Reading an antibody interface on a VapC toxin, one variant at a time

The target is a type II toxin-antitoxin system VapC family toxin from Luteolibacter sp., and the binder is an antibody Fv with a heavy chain (HC) and a light chain (LC). Every structure and every outcome here is computed, not measured, so whether any of these designs really binds is unknown.

Target sequence: MKYALDTSVVIRLLVGDPLDLAEIALEKIRILNESGCYLWVSDLVVSEAYFALQHHYKISKLEALKALRVFLEAGTILSSGHAAVVLAKGNLASSKPGFVDLLIHSAAIEAQSQLLTCEKSAGKLADVVVLSVK
Starting design: VH: EVQLQQSGPELVKPGASVKISCKASGYTLNSGPMNWVKQSHGKSLEWIGNISPADGDTSYNQKFKGKATLTVDKSSTTAYMELRSLTSEDSAVYYCTRPIGLSKYFPYWGQGTTLTVSS VL: DIVMTQSHKFMSTSVGDRVSITCKASQDVYNSLAWYQQKPGQSPKLLIYSASSRLTGVPDRFTGSGSGTDFTFTISSVQAEDLAVYYCQQAYSETRTFGGGTKLEIK

A model of the two together, with the target as the first chain:
């Protein structure tokens, strides 16, 4: 059986708040994993969690990226997209372009496409066309 | 069930070092750091620090810097705490404890490891 | 560090009585406060988190209240198995700190 996690479940597991709902989520994931179920998250969910950790829970960018990387590296919840690969890169908290821009770029590359962007820093990536005023 | 199993009691001489282990089981998603707590006889609980099981990143209570060193086995669910230059003041029960995720509440506790430092 | 103070080290009570244990933080911890029960020879057990939220499986007789710096843990009708030391813990700062504990003795 395959299960996708939404952002509300991912946040409970990452933050532990409220604690009783987080315990319920953790127990369910344990049972499903031991039953051999395929558990996954999309890049959309990882991106939403990334911003929620920073803006709702006031966690620094560095710590939010670390929490998401650790979450996916545990191997219980698999990334269906590019999040796990992008999060494995070093210095992501200080990088330009940032995490979500790198996910967008990875999706364009997977789709065998050029990325059109207004982000000047993305110009150093492969297959990018930066739109700018002179 | 989430369970934390600690290594057994230790009787050691002053000046020695000891390494206490804590193995997690029944916890298939491991985003919360392993925390360590000291309970001296007749005294309260003191947070020592924590360690991320994924990358070994540590945070210490300033009081325990230089006394405690936290490590993890890269391949495992096992965390370790080493206490160095032992004195009678290090005699205590030591617990590992674990939150869910980034929470600072502790729903999961090991059974405790009694350390006795005696000449 | 945030100092957590439990003003009573010992309290003696009888089965059926209502008992309240207090905890004071040296600075505002908002609602980031937990209560633990430690029975003789056992590890601490989390009962209350976020000042007033009971963990699943904790009996209704255990309640927590307060916010900011002043917190209260109440057992509405004490039972014999409630013999334990009760600790508060602030969960606001990176360095977690605990109160000194209040030992509840049942007569």
């Amino acid at each position: 059986m395959k299960y996708a996690l939404d952002t509300s479940v991912v946040i409970r597991l990452l933050v532990g708040d409220p604690l009783d709902l987080a315990e319920i989520a953790l127990e369910k994931i344990r049972i499903l994993n031991e039953s051999g179920c395929y558990l996954w998250v999309s890049d959309l969910v990882v991106s939403e969690a990334y911003f929620a950790l920073q803006h709702h829970y006031k966690i620094s960018k560095l710590e939010a990226l670390k929490a998401l990387r650790v979450f996916l590296e545990a191997g219980t919840i698999l990334s269906s997209g590019h999040a796990a690969v992008v999060l494995a890169k070093g210095n992501l908290a200080s990088s330009k372009p940032g995490f979500v821009d790198l996910l967008i770029h990875s999706a364009a590359i997977e789709a065998q496409s050029q990325l059109l962007t207004c982000e000047k820093s993305a110009g150093k990536l492969a297959d990018v066309v930066v739109l700018s005023v002179k | 069930e989430v369970q934390l199993q600690q290594s057994g009691p230790e009787l050691v001489k002053p000046g020695a070092s000891v390494k206490i282990s804590c193995k997690a089981s029944g916890y298939t998603l491991n985003s919360g750091p392993m925390n360590w707590v000291k309970q001296s006889h007749g005294k309260s609980l003191e947070w020592i620090g924590n360690i991320s099981p994924a990358d070994g990143d540590t945070s210490y209570n300033q009081k325990f810097k230089g006394k405690a060193t936290l490590t993890v086995d890269k391949s495992s669910t096992t965390a370790y705490m080493e206490l160095r230059s032992l004195t009678s003041e290090d005699s205590a029960v030591y617990y590992c404890t674990r939150p869910i995720g980034l929470s600072k509440y502790f729903p999961y506790w090991g059974q405790g490891t009694t350390l006795t430092v005696s000449s | 560090d945030i100092v957590m103070t439990q003003s009573h080290k010992f309290m003696s009570t009888s089965v059926g009585d209502r008992v309240s244990i207090t905890c004071k933080a040296s600075q505002d911890v908002y609602n980031s406060l937990a209560w633990y029960q430690q029975k003789p020879g056992q590890s601490p057990k989390l009962l209350i988190y976020s000042a007033s939220s009971r963990l699943t499986g904790v009996p209704d007789r255990f309640t927590g209240s307060g916010s900011g710096t002043d917190f209260t843990f109440t057992i509405s009708s004490v039972q014999a198995e409630d013999l334990a030391v009760y600790y508060c813990q602030q969960a606001y700062s990176e360095t977690r700190t605990f109160g000194g504990g209040t030992k509840l003795e049942i007569k």

Numbering runs sequentially along each chain. Binder residues carry HC or LC; all others belong to the target.

In the starting model, the heavy chain covers most of the site, which is largely helical. In CDR-H1, HC Tyr27 and HC Leu29 rest on Leu26. In CDR-H2, HC Asp55 and HC Asp57 form salt bridges with Lys66. In CDR-H3, HC Ile100 fills a patch from Leu13 to Leu26, while the backbones of HC Leu102 and HC Ser103 pair with those of Leu14 and Val15. The light chain adds LC Tyr49, which hydrogen-bonds to Asp20, and LC Leu55, which lies on Leu19 and Glu23. Each variant below is compared with the parent sequence, meaning the best design so far.

The first variant is HC T28P/S52D. HC Thr28 in CDR-H1 offers only a backbone hydrogen bond to Thr76, and HC Ser52 in CDR-H2 just grazes Val70. The pair is superior by the score and becomes the parent sequence. HC Pro28 keeps the backbone bond and now touches Leu26, Ile29 and Arg30, while HC Asp52 forms a salt bridge with Lys66. Added nonpolar contact and opposite charges probably both help, though the swaps came together.

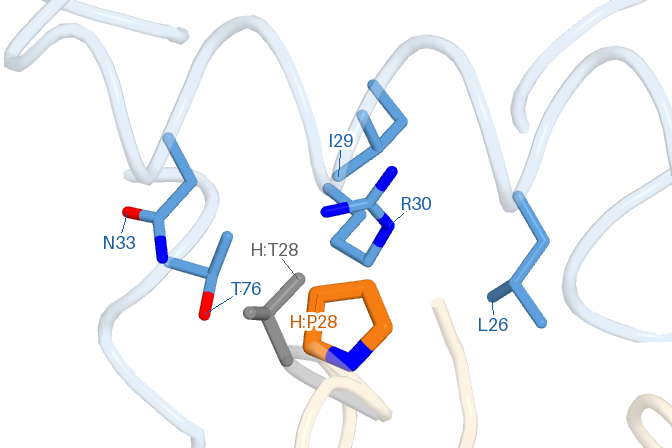
HC T28P beside target residues Leu26, Ile29, Arg30, Asn33 and Thr76, with the old side chain gray, the new one orange and the target blue. Dashes in these pictures mark polar contacts in a single prediction; only those that persist from model to model count as bonds in the text.

Next comes HC S31V/D57E/K104R. HC Ser31 in CDR-H1 lightly brushes Leu14, Val70 and Phe71; HC Asp57 bridges to Lys66; HC Lys104 in CDR-H3 has no steady contact. The trio is predicted to be harmless, roughly level with the parent sequence, which stays. HC Val31 settles more firmly on the same three residues, and HC Glu57 keeps the salt bridge, as its matching charge would suggest. HC Arg104 still touches nothing.

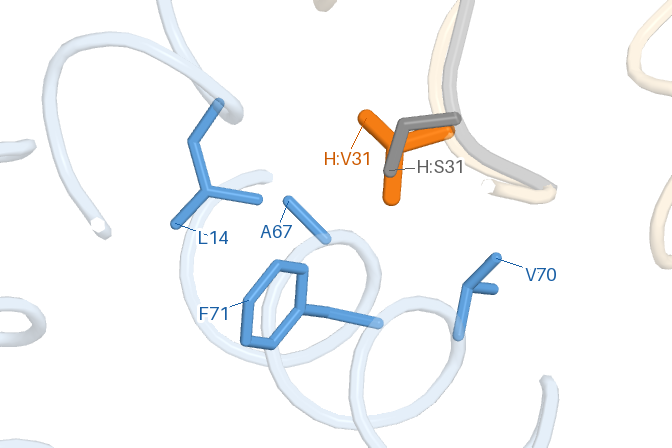
HC S31V beside target residues Leu14, Ala67, Val70 and Phe71.

The variant HC P28T/D52S/A54S restores the original residues at 28 and 52 and also alters HC Ala54, which sits on Val70 in CDR-H2. By the score it is far inferior, and it is dropped. HC Thr28 keeps only its backbone bond, HC Ser52 loses Lys66, and HC Ser54 still meets Val70. The lost charge pair and nonpolar contacts are the likeliest reason, but a share for A54S can't be excluded.

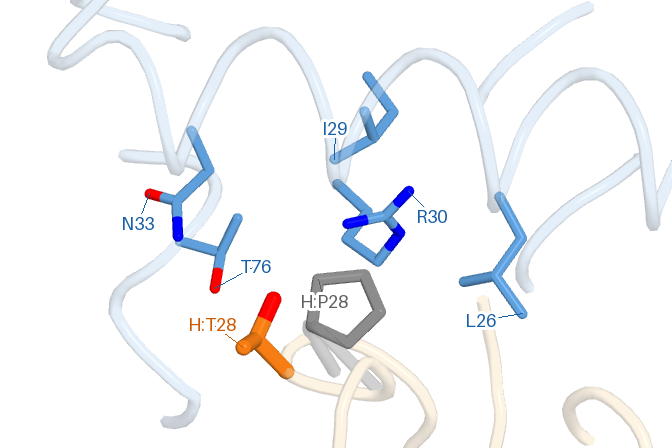
HC P28T beside target residues Leu26, Ile29, Arg30, Asn33 and Thr76.

HC D52N/S103D and LC L55M go in together. HC Asp52 bridges to Lys66, HC Ser103 pairs its backbone with Val15 and lies on Gly16, and LC Leu55 in CDR-L2 touches Leu19, Asp20 and Glu23. The modelled interface deteriorates, and the parent sequence stands. HC Asn52 only skims Lys66 and Val70, HC Asp103 keeps its contacts, and LC Met55 holds on to Leu19 alone. Asparagine carries no charge to answer the lysine, which may explain part of the loss.

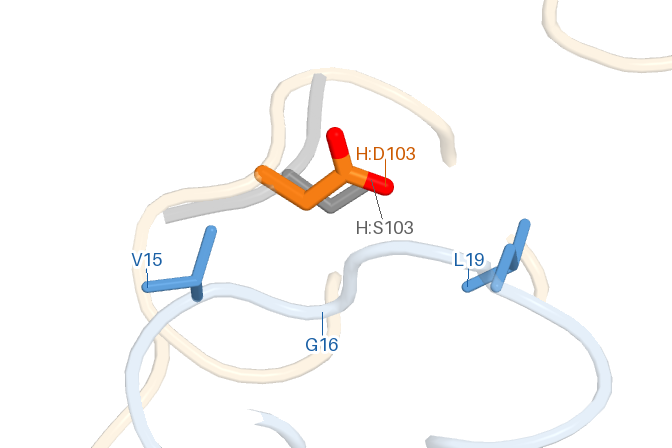
HC S103D beside target residues Val15, Gly16 and Leu19.

HC L29V/S31T/I100P changes three loop positions. HC Leu29 covers Leu13, Leu26 and Phe71; HC Ser31 brushes Leu14, Val70 and Phe71; HC Ile100 spans Leu13, Gly16, Ala22, Glu23 and Leu26. This variant is predicted to be very harmful and is not kept. HC Val29 reaches only Phe71, and HC Pro100 gains Leu19 but gives up Leu13, Glu23 and Leu26. HC Thr31 does make firmer contact with Leu14 and Phe71. Smaller side chains at 29 and 100 probably leave the nonpolar patch less covered.

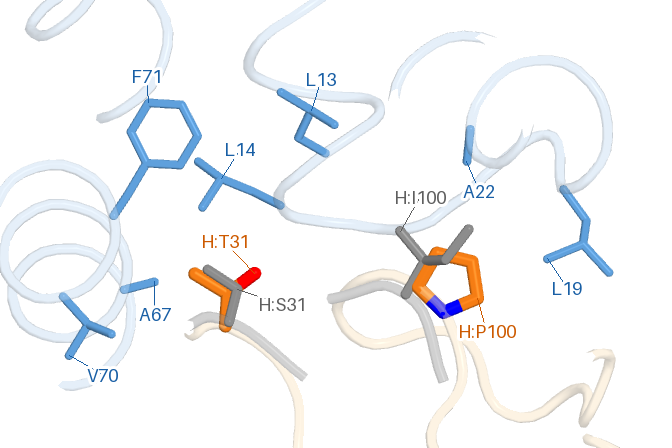
HC I100P and S31T beside target residues including Leu13, Leu14, Leu19, Ala22, Val70 and Phe71.

In HC S103T with LC L55K, HC Ser103 starts from its backbone pairing with Val15 and contact with Gly16, and LC Leu55 from Leu19, Asp20 and Glu23. The result is inferior by the score, so neither swap is carried forward. HC Thr103 keeps both contacts. LC Lys55 forms a salt bridge with Glu23 but leaves Leu19, and LC Tyr49 loses its hydrogen bond to the Asp20 side chain. A charged lysine is likely a poor match for Leu19, even with an acid nearby.

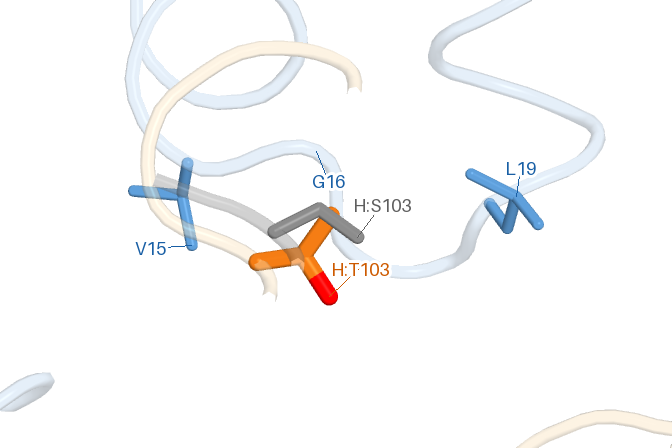
HC S103T beside target residues Val15, Gly16 and Leu19.

HC I100H/L102M/Y105T reworks CDR-H3. HC Ile100 fills its nonpolar patch, HC Leu102 pairs its backbone with Leu14 and touches Ile59, and HC Tyr105 rests on Leu19. The modelled interface deteriorates sharply, and the parent sequence remains. The model no longer places the binder with confidence, so there are no new contacts to read. Putting more polar histidine and threonine where nonpolar contact was made may contribute.

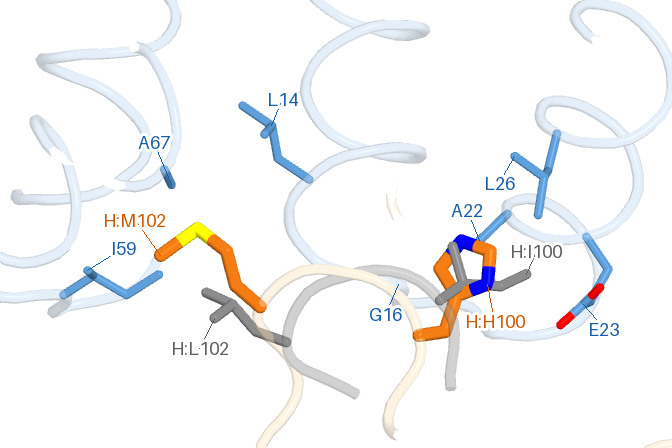
HC I100H and L102M beside target residues including Leu14, Gly16, Ala22, Glu23, Leu26 and Ile59.

HC L29F/L102P/S103N touches CDR-H1 and CDR-H3. HC Leu29 covers Leu13, Leu26 and Phe71, while HC Leu102 and HC Ser103 supply the backbone pairing with Leu14 and Val15. It falls far below the parent sequence and is set aside. Again the predicted placement is unreliable. Proline lacks the backbone N-H of other residues, which may disturb this pairing, but the three swaps can't be separated.

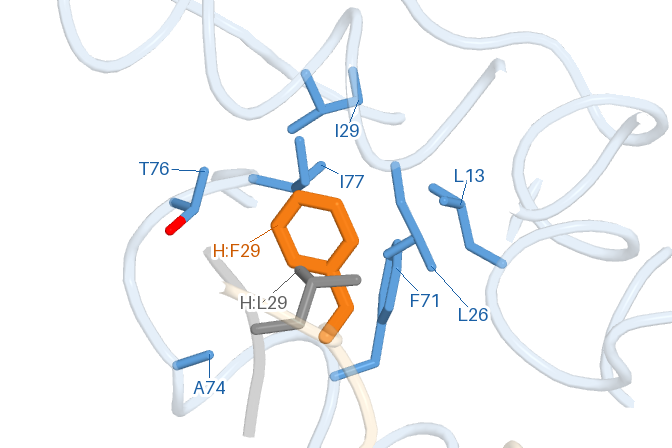
HC L29F beside target residues including Leu13, Leu26, Ile29, Phe71 and Thr76.

LC V29I/L55F changes the light chain only. LC Val29 in CDR-L1 has no steady contact; LC Leu55 meets Leu19, Asp20 and Glu23. The score barely moves, and the parent sequence is kept. LC Phe55 stays on Leu19 and Glu23, LC Ile29 remains uninvolved, and HC Ile100 drops Leu13. One nonpolar side chain seems to stand in adequately for another.

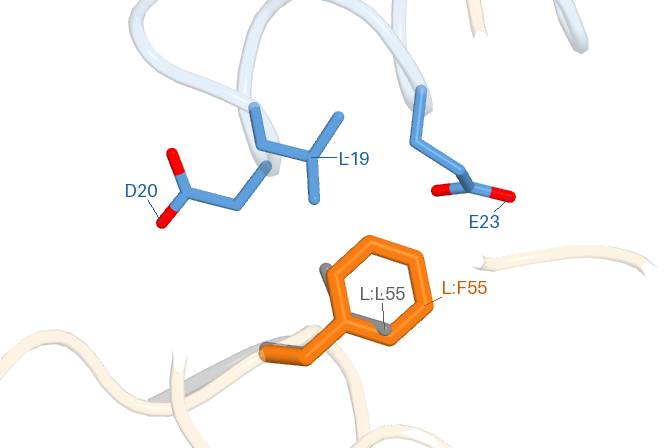
LC L55F beside target residues Leu19, Asp20 and Glu23.

HC L29F with LC L55F pairs two leucine-to-phenylalanine swaps, at the residues touching Leu13, Leu26 and Phe71 and touching Leu19, Asp20 and Glu23. The pair is predicted to be harmful, and the parent sequence holds. HC Phe29 keeps all three contacts, so the contact list doesn't explain the drop. Since LC L55F was tolerated beside LC V29I, suspicion leans toward HC Phe29, without proof.

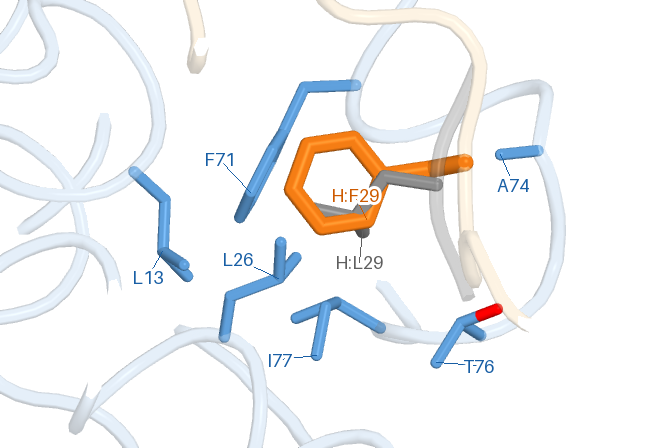
HC L29F beside target residues including Leu13, Leu26, Phe71 and Thr76.

HC L29R/I100V with LC Y49L alters three contact residues: HC Leu29 and HC Ile100 on the nonpolar patch, and LC Tyr49, a framework residue that lies on Pro18 and Leu19 and hydrogen-bonds to Asp20. The outcome is far inferior by the score, and nothing is retained. No trustworthy placement survives. A charged arginine against leucines and phenylalanine, and a leucine unable to replace tyrosine's side-chain hydrogen bonds, are plausible culprits.

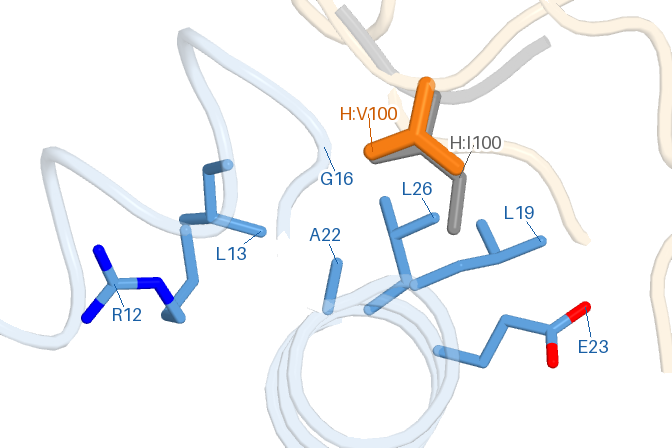
HC I100V beside target residues including Leu13, Gly16, Leu19, Ala22, Glu23 and Leu26.

HC N30M/D52E starts from HC Asn30, which touches Ala74, and HC Asp52, bridged to Lys66. It comes out about even, and the parent sequence stays. HC Met30 reaches Leu13, Ile29, Phe71 and Thr76, but HC Glu52 lies on Val70 without the salt bridge, and HC Pro28 loses Ile29 and its backbone bond. New nonpolar contacts may be offsetting these losses.

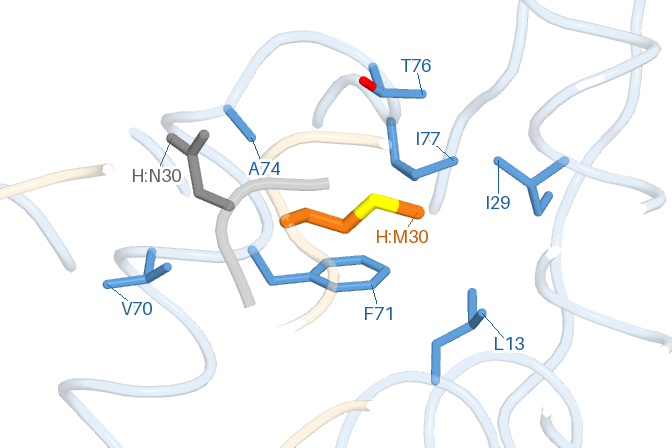
HC N30M beside target residues including Leu13, Ile29, Val70, Phe71 and Thr76.

HC S31V/P107V with LC S32D returns to position 31. HC Ser31 brushes Leu14, Val70 and Phe71, HC Pro107 grazes Leu19 and Glu23, and LC Ser32 touches nothing steadily. The modelled interface improves, and all three swaps join the parent sequence. HC Val31 sits firmly on its three neighbors and HC Val107 on Leu19, while LC Asp32 still makes no contact. Extra nonpolar contact is a reasonable explanation, but no single swap can claim the gain.

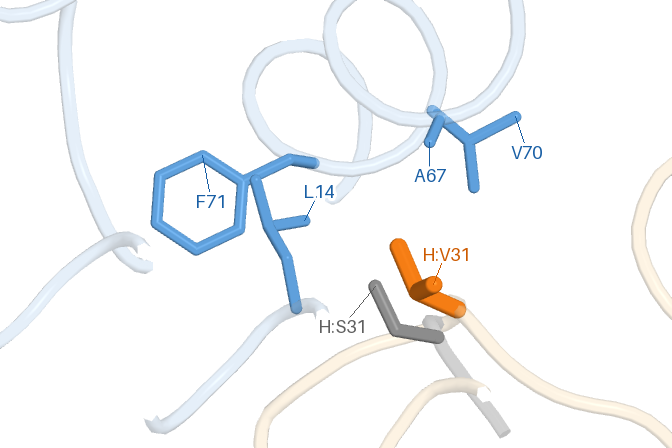
HC S31V beside target residues Leu14, Ala67, Val70 and Phe71.

HC P99G/K104R with LC L55F builds on that. HC Pro99 and HC Lys104 have no steady contact, and LC Leu55 now touches Leu19 and Glu23. The trio is predicted to be helpful and becomes the parent sequence. LC Phe55 meets Leu19, Asp20 and Glu23, whereas HC Gly99 and HC Arg104 still touch nothing. The larger aromatic side chain may help, though HC Ile100 loses Leu26 and the other swaps could matter indirectly.

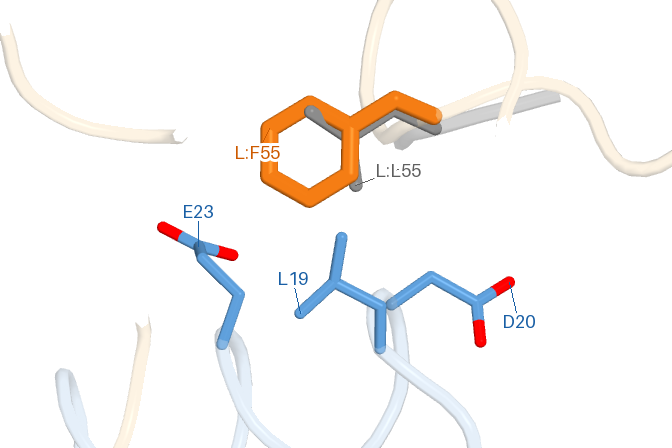
LC L55F beside target residues Leu19, Asp20 and Glu23.

HC Y27F/P28V/A54D changes HC Tyr27, which rests on Leu26; HC Pro28, on Leu26, Ile29 and Arg30; and HC Ala54, on Val70. The variant is inferior by the score, and the parent sequence is unchanged. HC Phe27 loses its contact, and HC Val28 keeps Arg30 and gains Thr76 but leaves Leu26 and Ile29. HC Asp54 bridges to Arg69 yet sits near Glu73, whose like charge may cancel some of the benefit.

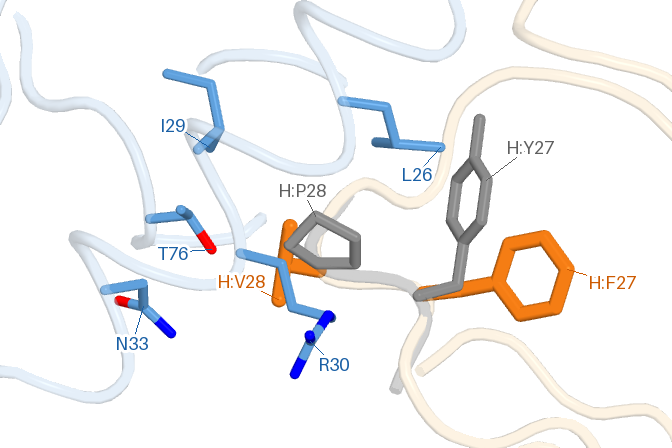
HC P28V and Y27F beside target residues Leu26, Ile29, Arg30, Asn33 and Thr76.

The overall best is therefore the parent sequence carrying HC T28P/S31V/S52D/P99G/K104R/P107V and LC S32D/L55F, predicted to be far superior to the starting design.

Final design: VH: EVQLQQSGPELVKPGASVKISCKASGYPLNVGPMNWVKQSHGKSLEWIGNIDPADGDTSYNQKFKGKATLTVDKSSTTAYMELRSLTSEDSAVYYCTRGIGLSRYFVYWGQGTTLTVSS VL: DIVMTQSHKFMSTSVGDRVSITCKASQDVYNDLAWYQQKPGQSPKLLIYSASSRFTGVPDRFTGSGSGTDFTFTISSVQAEDLAVYYCQQAYSETRTFGGGTKLEIK

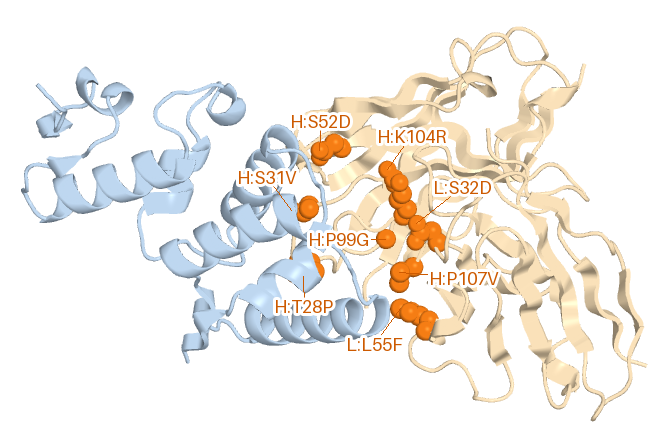
The whole final complex, with the target pale blue, the binder pale orange and the side chains that differ from the start shown as orange spheres.

What do the predictions favor against this target? First, nonpolar side chains over its greasy helical surface. HC Leu29 and HC Ile100 are best left alone: every variant that changed either one fell, though always alongside other swaps. HC Pro28 looks better than threonine or valine, and valine at HC 31 is tolerated or better. Second, acids facing Lys66, from HC 52, 55 and 57. At 52, aspartate is favored over serine and asparagine; glutamate broke even in company, without the salt bridge. Third, an intact CDR-H3 backbone pairing at HC Leu102 and HC Ser103, where no replacement has done well, although none was tried alone. On the light chain, LC Tyr49 supplies hydrogen bonds to Asp20, and LC 55 suits leucine or phenylalanine better than methionine or lysine. Things to avoid are charge against the leucines, polar swaps in the nonpolar core of CDR-H3, and new acids near Glu73.